# Stepwise changes to a minibinder against a Gp32 domain-containing protein

The target was the bacteriophage T4 Gp32 single-stranded DNA-binding domain-containing protein from Hyphomicrobiales, or possibly one domain of it.

Target sequence: MALSPALAALVKGAKNKYSRNNSRSVKLKEGKTTVRILQPKPDEKFWADLGVHWIKMEKNGKPVAVVGCRDVVNDEPCPICQAIEKAAHAATDDDSLAIIKEWKAKKSVLVNALIRSGSDASEDPVVLEMTPTTFGTILSMAEQYGDETNIFDAKTGIDFVIERKGKGLDTEYTVMPSLKPNPVPASALEKCVDLDEFIEKEFFRGDETKALNAITQMTGISVPAIGRSTSALLTSAAASVAEEVEETPEVVATPATAKATVTKPKPAPVEEAKPASKGDDFGAVIDEEDMDSILSELEGL

Starting binder sequence: MSEAEKLERNKEILELMVRLNEAYDNRMDYYDYLLRKGEVDPDEVIEMMEEAEEKYDDIMERMFEKLAQ

All structures and binding outcomes below were computed, and none was tested by experiment.

## 1. L35D

Relative to the starting baseline, L35D reduced predicted binding. Binder L35, in helix 1, had packed against target K27. The mutant could not be placed reliably on the target, so whether the aspartate paired with that lysine was unknown. L35 was retained.

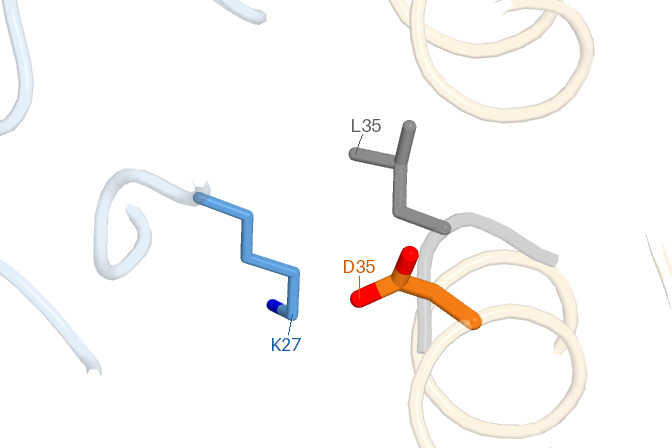
L35D beside target K27, with the old side chain in gray, the new one in orange and target residues in blue. The close-ups each come from a single predicted structure, whose polar contacts are dashed; a bond that most other predictions lack is treated as absent in the text.

## 2. N21D

The prediction for N21D was that binding held steady. In helix 1, the aspartate lay against target Y18 just as the similarly sized asparagine had, although the binder shifted. The baseline was unchanged.

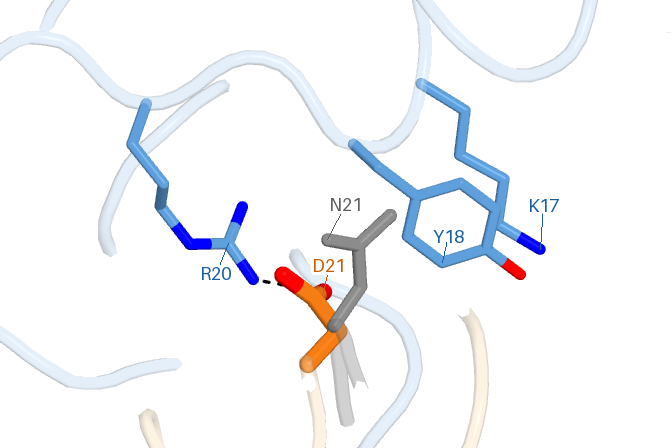
N21D with target K17, Y18 and R20.

## 3. A23V

A23V would probably have left binding much as it was. Binder A23, in helix 1, had only grazed the target, whereas the larger valine packed against target D290 and I294. The binder also moved and its L35 left target K27, perhaps offsetting the gain. The change was not adopted.

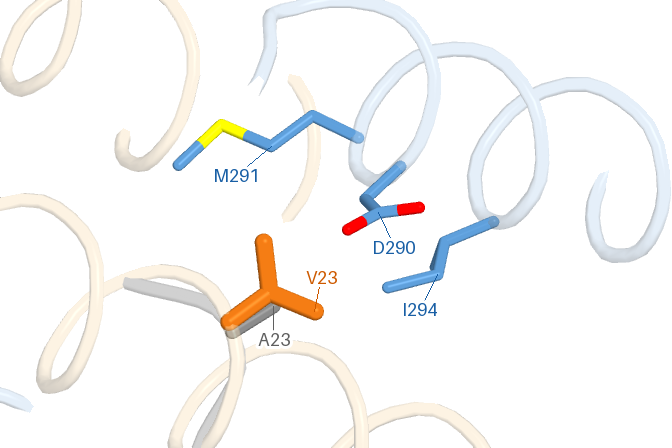
A23V near target D290, M291 and I294, with the old binder superposed on the new pose.

## 4. E53K

The E53K mutant was predicted to grip the target more tightly. Binder E53, in helix 2, had formed a salt bridge with target R20, while the lysine merely brushed target N21. However, binder N21 traded target Y18 for R20, binder Y56 hydrogen-bonded to the R20 backbone, and binder D25 packed against target R205. This rearrangement may have outweighed the lost salt bridge. The mutant became the baseline.

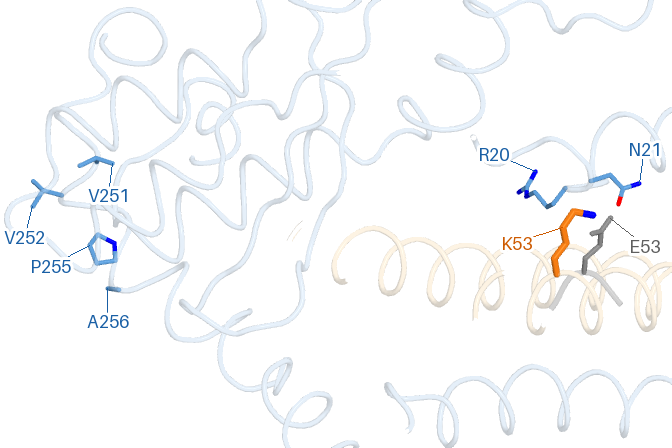
E53K with target residues including R20 and N21.

## 5. R36F, K55Y and A68M

Following R36F, K55Y and A68M, modelled binding was enhanced. In helix 1, F36 kept the arginine's contact with target W54 and added target K106. In helix 2, Y55 exchanged a salt bridge to target D292 for a hydrogen bond, remained against target M291 and reached L295. Binder M68 met target L3 and V11, where alanine had made no lasting contact. Broader nonpolar packing plausibly helped, but no change could be credited individually. All three were carried forward.

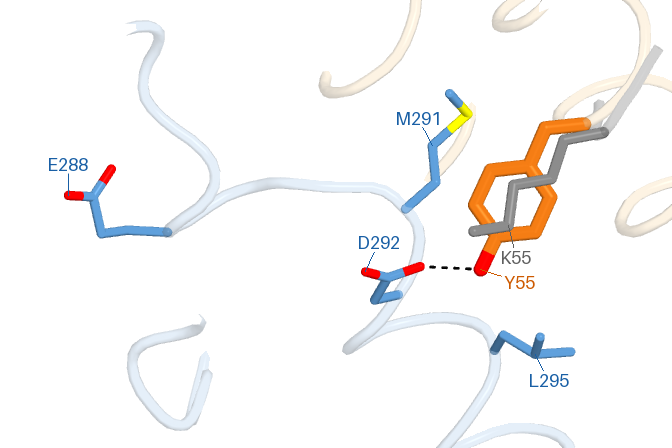
K55Y with target E288, M291, D292 and L295.

## 6. I13M, L20V and A23V

The complex with I13M, L20V and A23V was predicted to be far weaker than the baseline. In helix 1, I13 had lightly touched target L298 and L301, L20 had packed against target M291 and I294, and A23 against target D290. No reliable binding arrangement emerged for the mutant. Since A23V had been tolerated in an earlier baseline, suspicion fell on I13M, the shortening of L20, or the combination. None was kept.

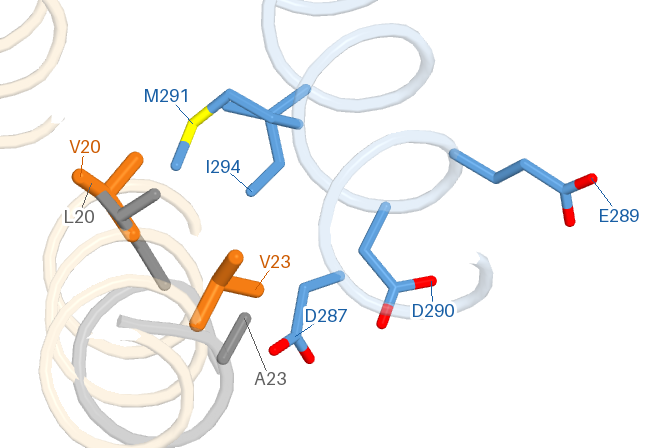
L20V and A23V near target D290, M291 and I294.

## 7. L16D

The predicted effect of L16D was to reduce binding. Binder L16, in helix 1, had rested on target I294, E297 and L298. The aspartate lost that packing and placed a negative charge near E297, both likely penalties. L16 stayed.

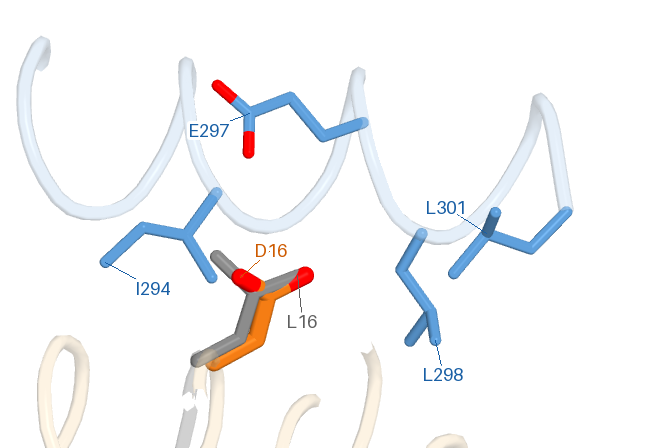
L16D with target I294, E297, L298 and L301.

## 8. D32S

For D32S, the computed result was a sharp deterioration in binding. Binder D32, in helix 1, had formed salt bridges with target R24 and K27 and packed against W54. The short, neutral serine held no stable contact, and the binder shifted, separating its Y24 from target R20. The carboxylate therefore appeared to anchor the helix, and it was retained.

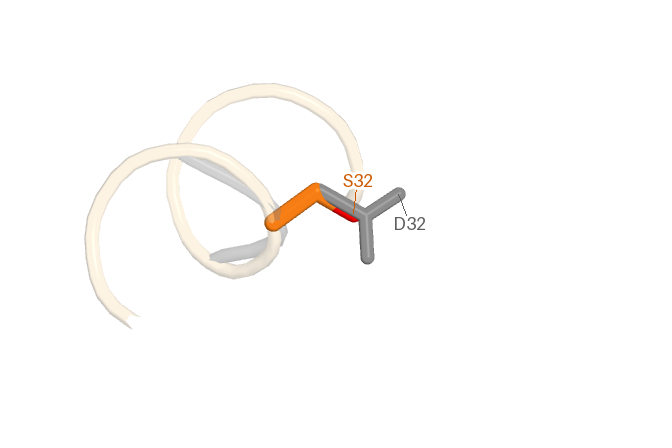
D32S, with the old binder superposed on the new pose and no target residue near enough to draw.

## 9. E12R

With E12R, binding was expected to improve. Binder E12, in helix 1, had packed against target L301, which the arginine only skimmed. Binder F64 also lost target A14, and binder M68 lost target L3. These contacts did not explain the gain, although a positive charge may have suited the target's acidic C-terminal region. This mutant became the baseline.

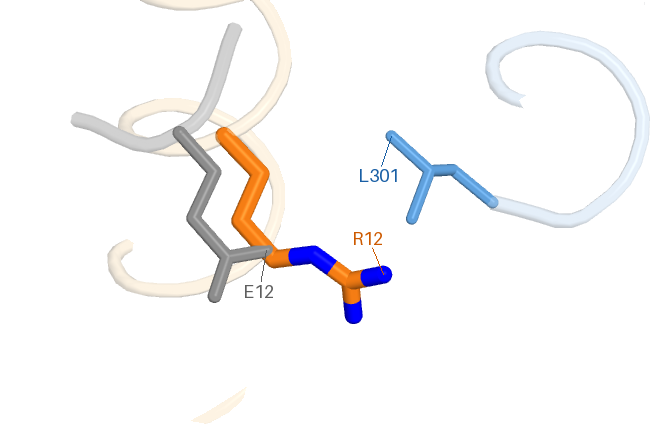
E12R beside target L301.

## 10. Y30H

The Y30H form gripped the target far less tightly in the model. Binder Y30, in helix 1, had packed against target K62 and F282. Histidine kept K62 but met A284 in place of F282, suggesting that the smaller, more polar ring was a poor substitute. The change was discarded.

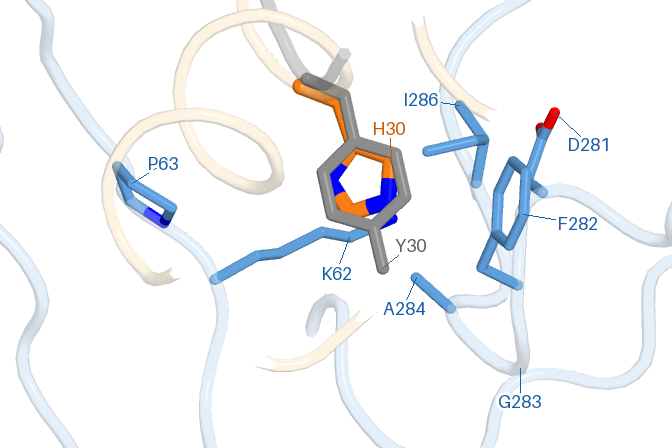
Y30H with target residues including K62, F282 and A284.

## 11. N21D, D25L and L35D

After N21D, D25L and L35D, all in helix 1, predicted binding was enhanced. Binder D21 kept target Y18 and gained a salt bridge with R20. Binder D25 had paired with target R20, R24 and R205 but lay near the like-charged E202. Leucine gave up both the attraction and the repulsion, and packed against R20 and R205. Binder D35 stayed against target K27 and formed salt bridges with it and R164.

In the starting design, N21D alone had been neutral and L35D alone unfavorable, while D25L was never tested separately. The gain thus seemed to depend on the combination or on changes adopted since. All three entered the baseline.

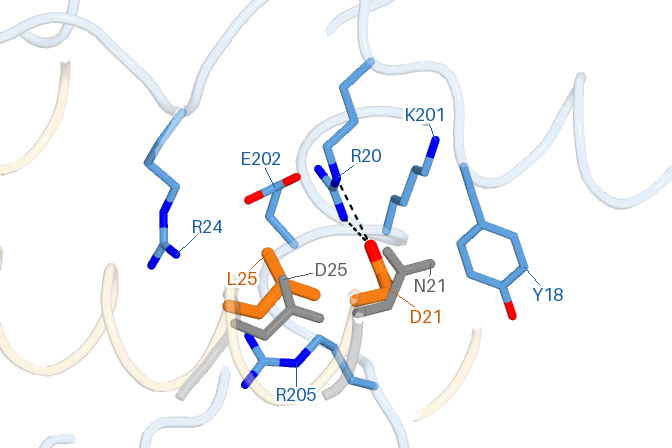
N21D and D25L with target residues including Y18, R20, R24, E202 and R205.

## 12. I59K

The I59K complex was computed to bind far less tightly than the baseline. Binder I59, in helix 2, had packed against target M291 and L295. Lysine kept only L295, and binder Y24 also lost M291. A charged side chain probably suited this hydrophobic patch poorly, and I59 was kept.

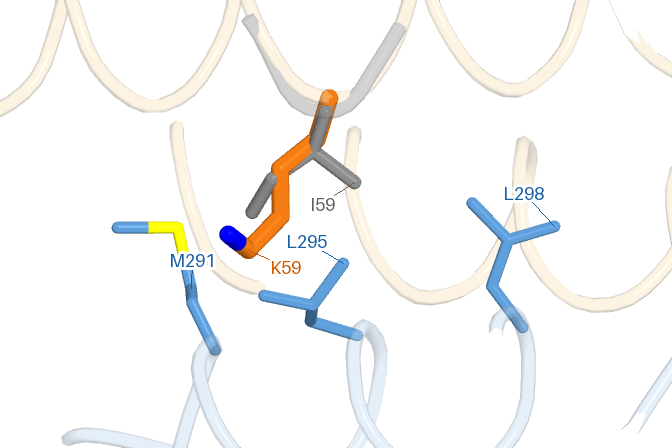
I59K with target M291, L295 and L298.

## 13. A23Q

What A23Q did to modelled binding was to weaken it. Where alanine had scarcely touched the target, glutamine hydrogen-bonded to target D290 and packed against D290 and M291. However, binder L20 lost target I294, binder Y24 lost target M291, and binder L25 lost target R20. Unlike valine in mutant 3, the longer side chain may have disturbed more packing than it repaid. Alanine remained.

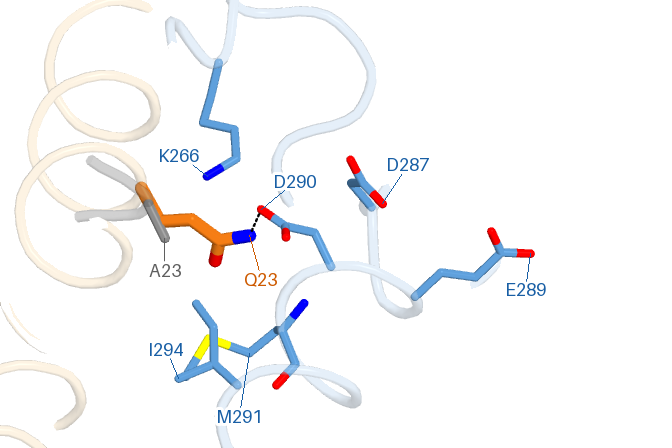
A23Q with target residues including D290, M291 and I294.

## 14. D43W

For D43W, predicted binding held about steady. Binder D43, in helix 2, had packed against target K29 and hydrogen-bonded to the backbone of E30, close to that residue's negative charge. Tryptophan made no persistent contact, so lost attraction and relieved repulsion may have cancelled. The baseline was unchanged.

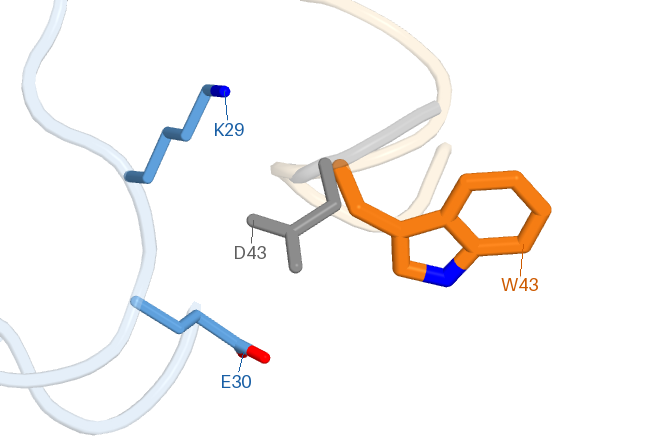
D43W with target K29 and E30.

## Final design and target preferences

The best design was mutant 11, which carried E12R, N21D, D25L, L35D, R36F, E53K, K55Y and A68M. It was predicted to bind far better than the starting design, with a confidently modelled interface.

Final binder sequence: MSEAEKLERNKRILELMVRLDEAYLNRMDYYDYLDFKGEVDPDEVIEMMEEAKEYYDDIMERMFEKLMQ

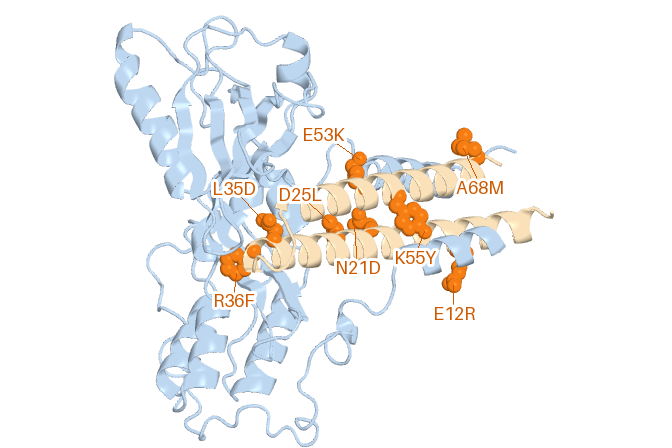
The final complex, with the target in pale blue, the binder in pale orange and side chains that differ from the start as orange spheres.

The predictions favored hydrophobic side chains at binder positions 16 and 59, and probably 20, against target M291, I294, L295 and L298. Nearby, arginine was preferred to glutamate at binder position 12, where it paired with target E297 in the final model. Facing the target's basic residues, the predictions favored aspartate at binder position 32 for R24 and K27, and tyrosine over histidine at 30 beside K62. Lysine did better than glutamate at binder position 53, despite the neighboring target R20. Binder F36, Y55 and M68 were supported only as a group, as were D21, L25 and D35.

The models argued against putting charge into the hydrophobic patch, removing the carboxylate of binder D32, or placing a long side chain at binder position 23, where a new hydrogen bond came with the loss of neighboring packing.